# Nanobody changes on a helical face of a Peptidase_S41 domain

The binder covered a helical surface on the N-terminal domain of Peptidase_S41 from Dyella, where exposed isoleucine, leucine and valine side chains lay among arginines and aspartates.

Target sequence: MRTTTFVLLLIFPMLSTAVQATDADSSVQAAEHLIQTHYAHRDRLATIHRVLGIDRRLGAYRAAASDAELVARVNADLRVASKDVDLRLMLKDTGEAARSAEQGGEVCRGRSNKPSRTPRIAYFDIDAHLRLAVPTCSPA

Starting nanobody: QVQLVETGGGLVQPGGSLRLSCTASGFTISDYDNTWYRQAPGKQRELVAVIYDVNGYQNYTDSVRGRFTISRDNTKNMVYLQMNSLKPEDTAVYYCNVDDNDSWGQGTQVTVSS

Modelled complex:
Amino acid sequence: MRTTTFVLLLIFPMLSTAVQATDADSSVQAAEHLIQTHYAHRDRLATIHRVLGIDRRLGAYRAAASDAELVARVNADLRVASKDVDLRLMLKDTGEAARSAEQGGEVCRGRSNKPSRTPRIAYFDIDAHLRLAVPTCSPA
Amino acid sequence: QVQLVETGGGLVQPGGSLRLSCTASGFTISDYDNTWYRQAPGKQRELVAVIYDVNGYQNYTDSVRGRFTISRDNTKNMVYLQMNSLKPEDTAVYYCNVDDNDSWGQGTQVTVSS
Repeated sequence: MRTTTFVLLLIFPMLSTAVQATDADSSVQAAEHLIQTHYAHRDRLATIHRVLGIDRRLGAYRAAASDAELVARVNADLRVASKDVDLRLMLKDTGEAARSAEQGGEVCRGRSNKPSRTPRIAYFDIDAHLRLAVPTCSPA
Repeated sequence: QVQLVETGGGLVQPGGSLRLSCTASGFTISDYDNTWYRQAPGKQRELVAVIYDVNGYQNYTDSVRGRFTISRDNTKNMVYLQMNSLKPEDTAVYYCNVDDNDSWGQGTQVTVSS
């Protein structure tokens, strides 16, 4: 009844990838640029830029200990600034990045250029580990 | 005149608490993001806390998270920084500000020393 599994778990915390935090601000700035270019809700861009910029100056992104923590911090800021759950950063290796959006914006067009209830989400790779989901229209 | 005046600083022992106040005149603080900065001798001024005008969302630099609380009282047009569990590294002049304003008040000195 020795906790051999416990010893293996202690070894793995030493492999955490703290080095990725040195590029966090660059990744967030790349995400900001993509949001500025592609996000359907143009009236929210000024607030998004301001919130992400202030939190970058707070050091909030550099302080993230992992990509998962960085994603959580950026998404908290995007939630506040945009009120849009479909505008989000994600890990590329999760496999569930393609979840459909249900939030509003400019009208989406589907087959034969007719209004659509299905949102269009563009996905952008930020770096080797991160992907940004950006709503480029809103459902009818 | 648009003015921000900081008060409430002082000398306190490690583990102590202080509440800083920022009094705004000439404008309404809730129309802006409200910030607290600090500057230790020989160092650059650093942002430590924000309360955003959108929903009153708050954020902090990690070195003060869980110890400092920013708040505002719109009826008094004041912003506060509650500082608990103070450490010697929190010793600095503290300044409040709004948005991108580049004018600074005199600040209020906080000294944490045993």

All structures and effects on binding were computed predictions, not measurements. Numbering runs sequentially along each chain, without an antibody scheme.

## 1. Asp33Gly

Binder Asp33, in CDR1, touched target Ile54 and formed a salt bridge with Arg50. Asp33Gly — predicted call: far worse. No reliable pose emerged, plausibly because glycine gave up both charge pairing and packing.

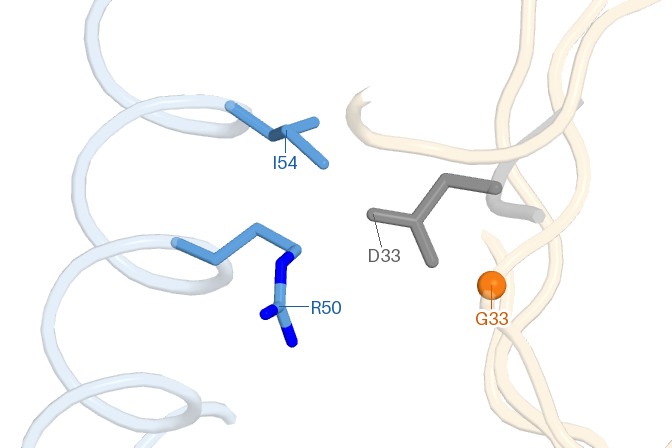
Asp33Gly, with the old side chain gray, the new residue orange, and target Arg50 and Ile54 blue. The close-ups each come from a single predicted structure, whose polar contacts are dashed; some don't hold up in repeat predictions, and the text doesn't count them.

## 2. Val54Trp and Asn59Tyr

In CDR2, Val54 touched target Thr47, while Asn59 met target Leu58 and hydrogen-bonded to Asp55. The Val54Trp/Asn59Tyr variant, set against the parent (the best design so far), was a far weaker predicted binder. Its placement was uncertain; either large ring may have crowded the interface.

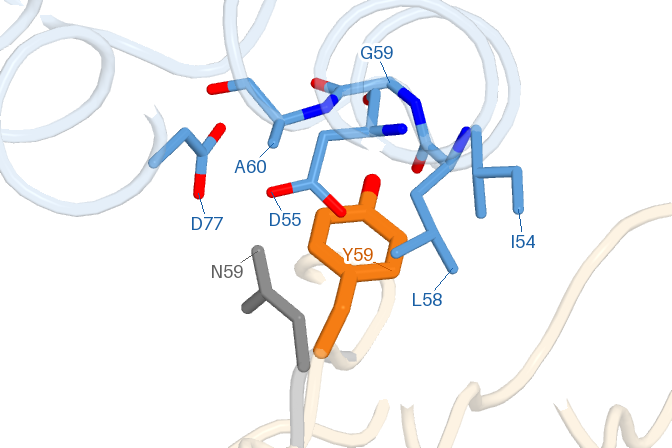
Asn59Tyr, overlaid on the parent's pose, near target Asp55 and Leu58.

## 3. Tyr52Trp and Asp53Trp

CDR2's Tyr52 lay against target Val51 and Ile54, hydrogen-bonding to Asp55 and the Val51 backbone; binder Asp53 grazed target Arg50. Tyr52Trp with Asp53Trp was likely a large setback. The complex was poorly defined, perhaps because adjacent tryptophans were too bulky.

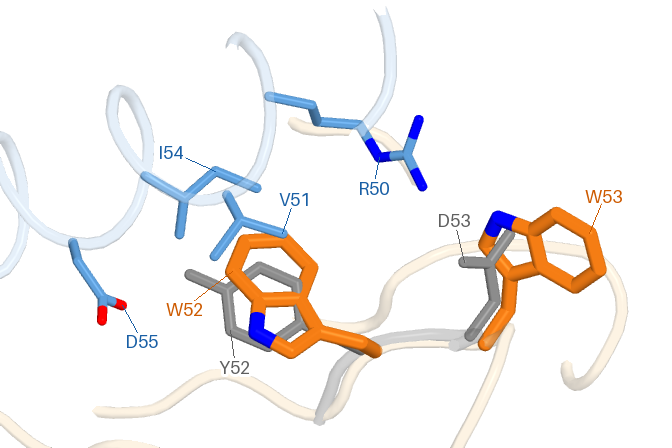
Tyr52Trp and Asp53Trp, overlaid on the parent's pose, near target Arg50, Val51, Ile54 and Asp55.

## 4. Tyr52Ile and Asn59Gln

Both original CDR2 residues hydrogen-bonded to target Asp55. Tyr52Ile with Asn59Gln — predicted call: no real difference, so the parent stayed.

Ile52 touched target Ile54, and Gln59 met target Asp55 and Leu58, without hydrogen bonds. Binder Asp33 and Asp62 lost packing, but Tyr57 gained contact with target Val51 and Ile54, possibly compensating.

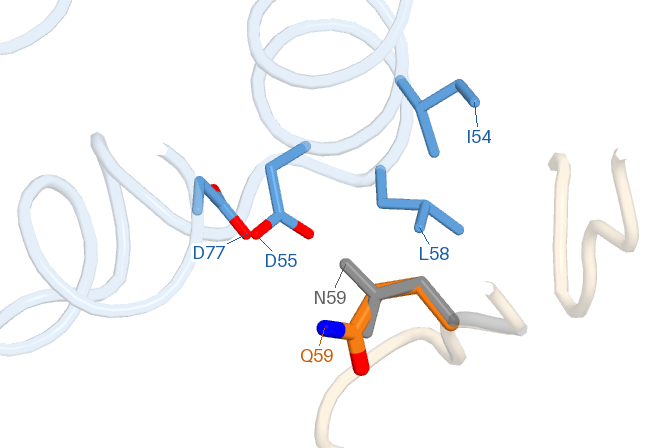
Asn59Gln near target Asp55 and Leu58, with the parent overlaid on the new pose.

## 5. Asn55Ser and Asp99Tyr

CDR2's Asn55 brushed target Lys83, and CDR3's Asp99 had no lasting contact. The Asn55Ser/Asp99Tyr variant was a stronger predicted binder than the parent and replaced it.

Ser55 only skimmed target Val80, whereas Tyr99 lay against target Arg50, Ile54 and Arg57, hydrogen-bonding to the last. The ring's added packing plausibly helped, though neither change was tried alone.

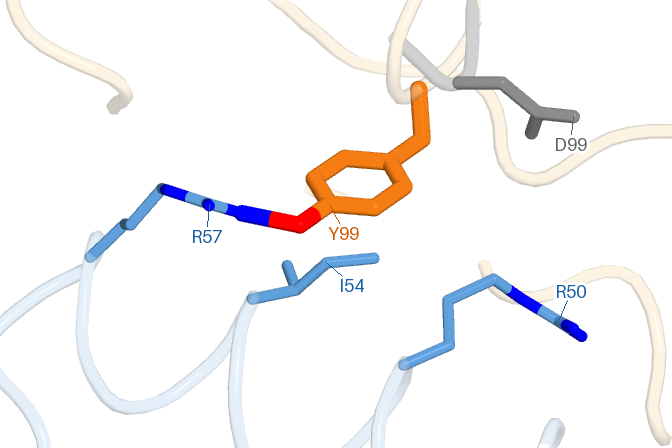
Asp99Tyr beside target Arg50, Ile54 and Arg57.

## 6. Tyr52His and Asn59Lys

Binder Tyr52 and Asn59 still shared target Asp55 as a hydrogen-bond partner. Tyr52His with Asn59Lys was likely a major setback. No dependable arrangement was found. Lysine might have paired with the aspartate, but its long, charged side chain may have fitted poorly.

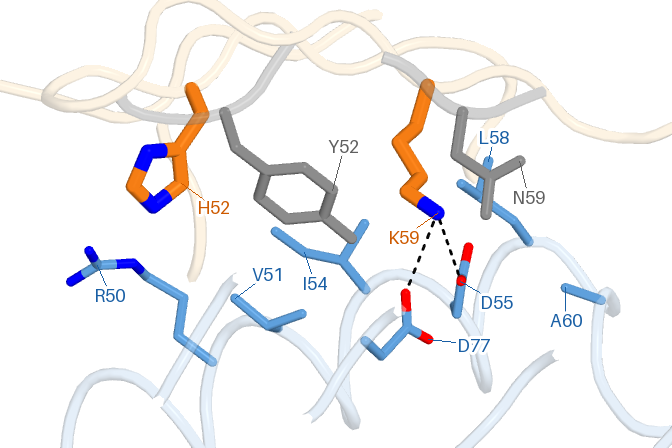
Asn59Lys and Tyr52His near target Val51, Asp55 and Leu58.

## 7. Val50Met and Tyr57Lys

In CDR2, Val50 touched target Ile54, while Tyr57 rested on target Val80 and hydrogen-bonded to Asp77. Val50Met with Tyr57Lys — computed call: far worse. The binder could not be placed reliably. Crowding by methionine or loss of the ring could have been responsible.

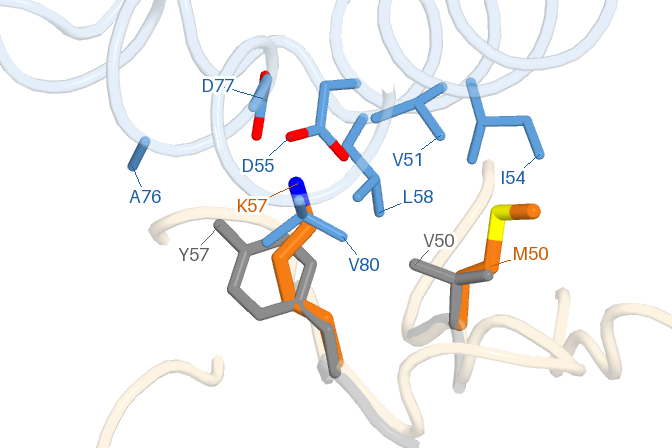
Val50Met and Tyr57Lys, overlaid on the parent's pose, near target Ile54, Asp77 and Val80.

## 8. Tyr99Phe

CDR3's Tyr99 contacted target Arg50, Ile54 and Arg57. The Tyr99Phe variant was predicted to bind about as well as the parent, which was kept. Phe99 retained target Arg50 and Ile54 but lost Arg57, suggesting that the hydroxyl's hydrogen bond was dispensable.

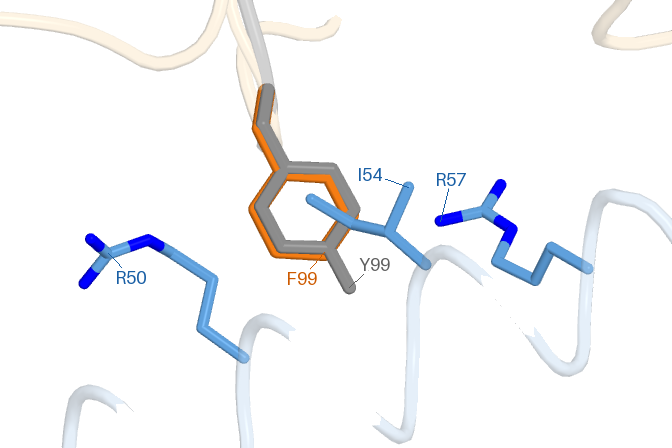
Tyr99Phe beside target Arg50, Ile54 and Arg57.

## 9. Tyr57Phe and Asn59His

Binder Tyr57 and Asn59 hydrogen-bonded to target Asp77 and Asp55, respectively. Tyr57Phe with Asn59His was likely a severe setback. No convincing pose remained. Phenylalanine lacks the donor hydroxyl and histidine is bulkier than asparagine; either could have mattered.

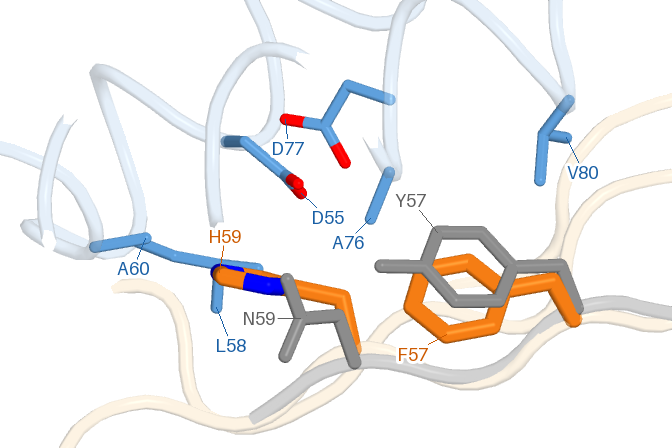
Tyr57Phe and Asn59His, overlaid on the parent's pose, near target Asp55, Asp77 and Val80.

## 10. Tyr57Trp

Binder Tyr57 combined packing against target Val80 with a hydrogen bond to Asp77. Tyr57Trp — predicted call: worse. Trp57 touched both residues without that bond, and framework Thr61 gained packing against target Leu58. The larger ring apparently could not replace a well-placed hydroxyl.

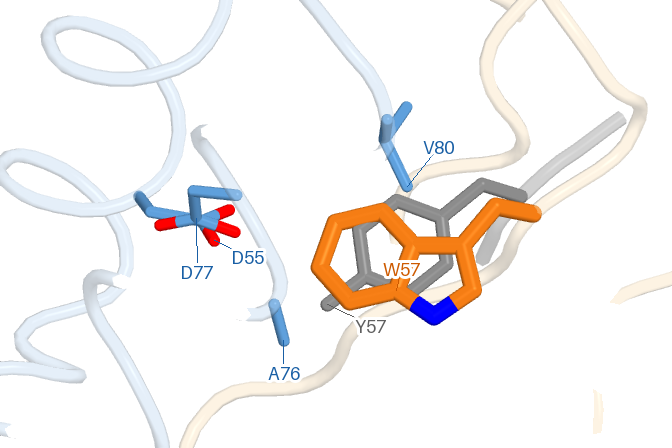
Tyr57Trp beside target Asp77 and Val80.

## 11. Asn59Ser and Tyr99Arg

Binder Asn59 met target Asp55 and Leu58, while Tyr99 lay against target Arg50, Ile54 and Arg57. The Asn59Ser/Tyr99Arg variant, set against the parent, was a much weaker modelled binder. Its position was unresolved. Serine may have been too short, or the target's arginines may have repelled the new one.

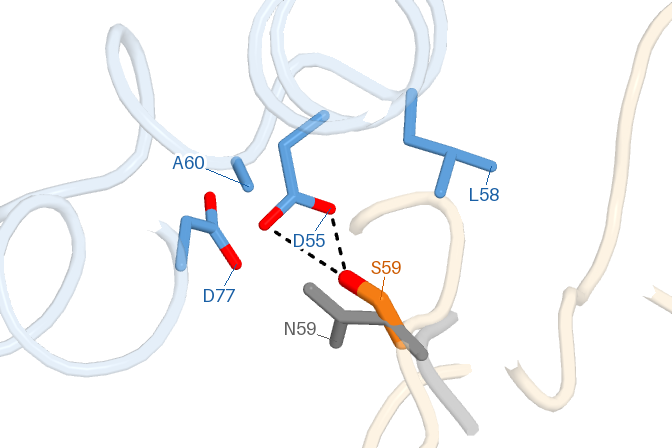
Asn59Ser near target Asp55 and Leu58.

## 12. Tyr52His

Binder Tyr52 contacted target Val51, Ile54 and Asp55. Tyr52His was likely an improvement, and the variant became the parent.

His52 kept the packing and the bond to target Asp55, losing the Val51 backbone bond. Binder Val54 gained packing against target Val80, and Tyr57 against target Asp77, while Tyr99 left target Arg50. The smaller ring may have let CDR2 settle closer. Since trial 6 had the same parent, its loss now pointed to Asn59Lys, alone or in combination.

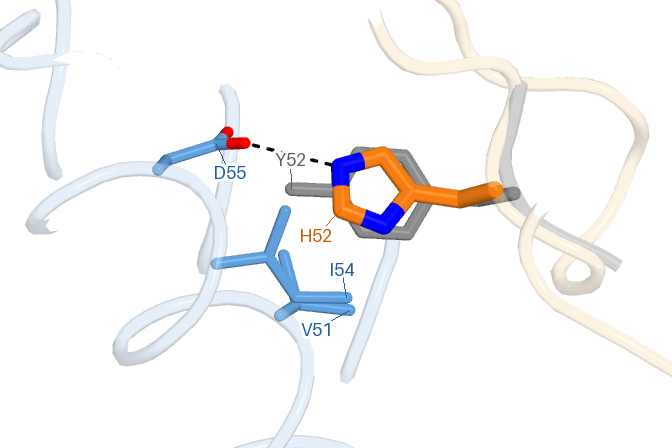
Tyr52His beside target Val51, Ile54 and Asp55.

## 13. Ser55Lys

CDR2's Ser55 scarcely reached target Lys83. Ser55Lys — computed call: no appreciable difference, and it was not kept. Lys55 found no steady partner, consistent with a tolerant position at the rim.

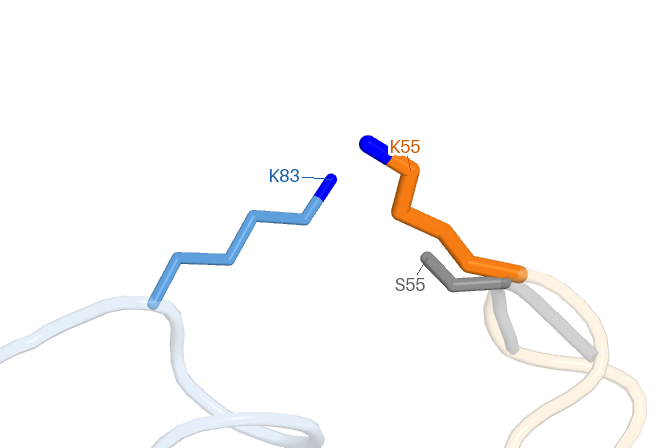
Ser55Lys near target Lys83.

## 14. Asp53Ser and Ser55Ala

Binder Asp53 now formed a salt bridge with target Arg50, while Ser55 remained at the rim. The Asp53Ser/Ser55Ala variant was a stronger predicted binder than the parent and was carried forward. Ser53 made no persistent contact, and Ala55 only grazed target Val80. The contacts did not explain the gain.

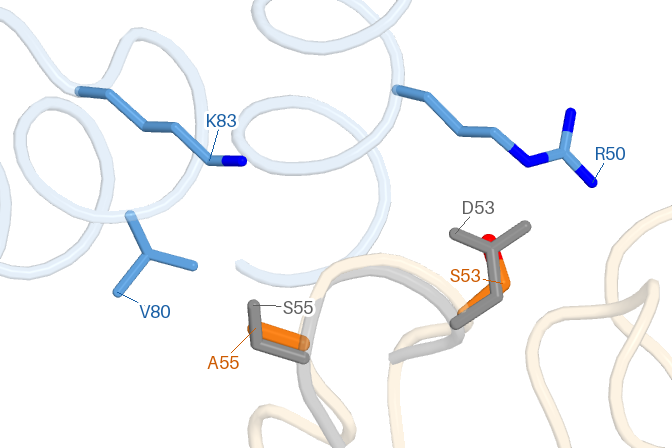
Asp53Ser and Ser55Ala near target Arg50, Val80 and Lys83.

## 15. Asp33Glu and Asn59Ile

Binder Asp33 paired with target Arg50, and Asn59 with target Asp55. Asp33Glu with Asn59Ile was likely a large setback. No trustworthy pose resulted. Glutamate's extra length may have misplaced the charge, or branched, nonpolar isoleucine may have fitted badly beside the target aspartate.

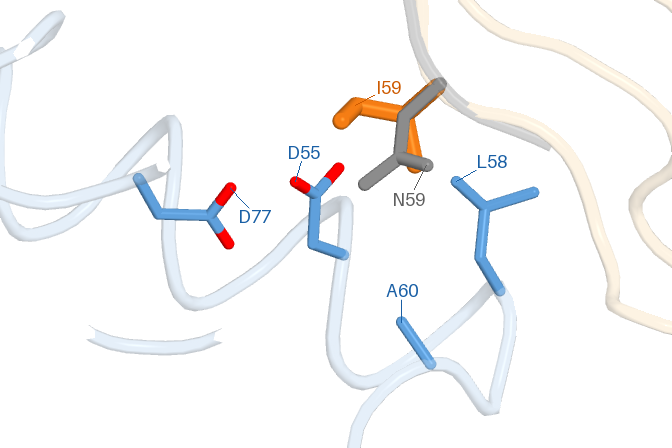
Asn59Ile, overlaid on the parent's pose, near target Asp55 and Leu58.

## 16. Asn59Ser and Tyr99Arg

This pair recurred on the newer parent, where Asn59 met target Asp55 and Leu58, and Tyr99 met target Ile54 and Arg57. Asn59Ser with Tyr99Arg — predicted call: far worse. Placement was again uncertain, with serine's short reach or charge repulsion still plausible causes.

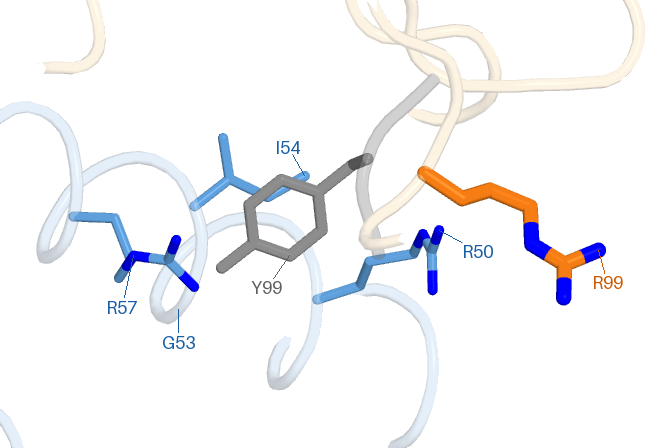
Tyr99Arg, overlaid on the parent's pose, near target Arg50, Ile54 and Arg57.

## The final design and what the target wants

The best design came from trial 14 and carried Tyr52His, Asp53Ser, Asn55Ala and Asp99Tyr. It was predicted to bind far better than the start, with a confidently modelled interface.

Final sequence: QVQLVETGGGLVQPGGSLRLSCTASGFTISDYDNTWYRQAPGKQRELVAVIHSVAGYQNYTDSVRGRFTISRDNTKNMVYLQMNSLKPEDTAVYYCNVYDNDSWGQGTQVTVSS

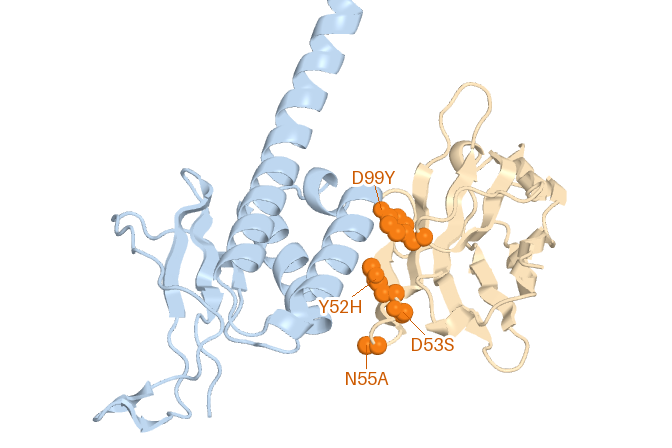
The final complex, with the target pale blue, the binder pale orange, and side chains that differ from the start as orange spheres.

The predictions favored covering the target's hydrophobic patch while pairing with the charges around it. Binder Asp33, Val50, His52 and Tyr99 surrounded target Ile54, and binder Val54 and Tyr57 covered target Val80. In the framework, never varied, Leu47 met target Arg57 and Leu58, Thr61 bonded to the target's Leu58 backbone, and Asp62 paired with target Arg73.

The preferred binder side chains were aspartate at 33 for target Arg50, histidine at 52 and an amide at 59 beside target Asp55, and tyrosine at 57 for target Asp77. Tyrosine or phenylalanine served at 99, and small residues at 53 and 55 were favored as a pair.

The predictions disfavored glycine at binder position 33 and tryptophan at 57. They also argued against bulky additions at 52–54, non-amide residues at 59 and arginine at 99, although those warnings came only from paired changes.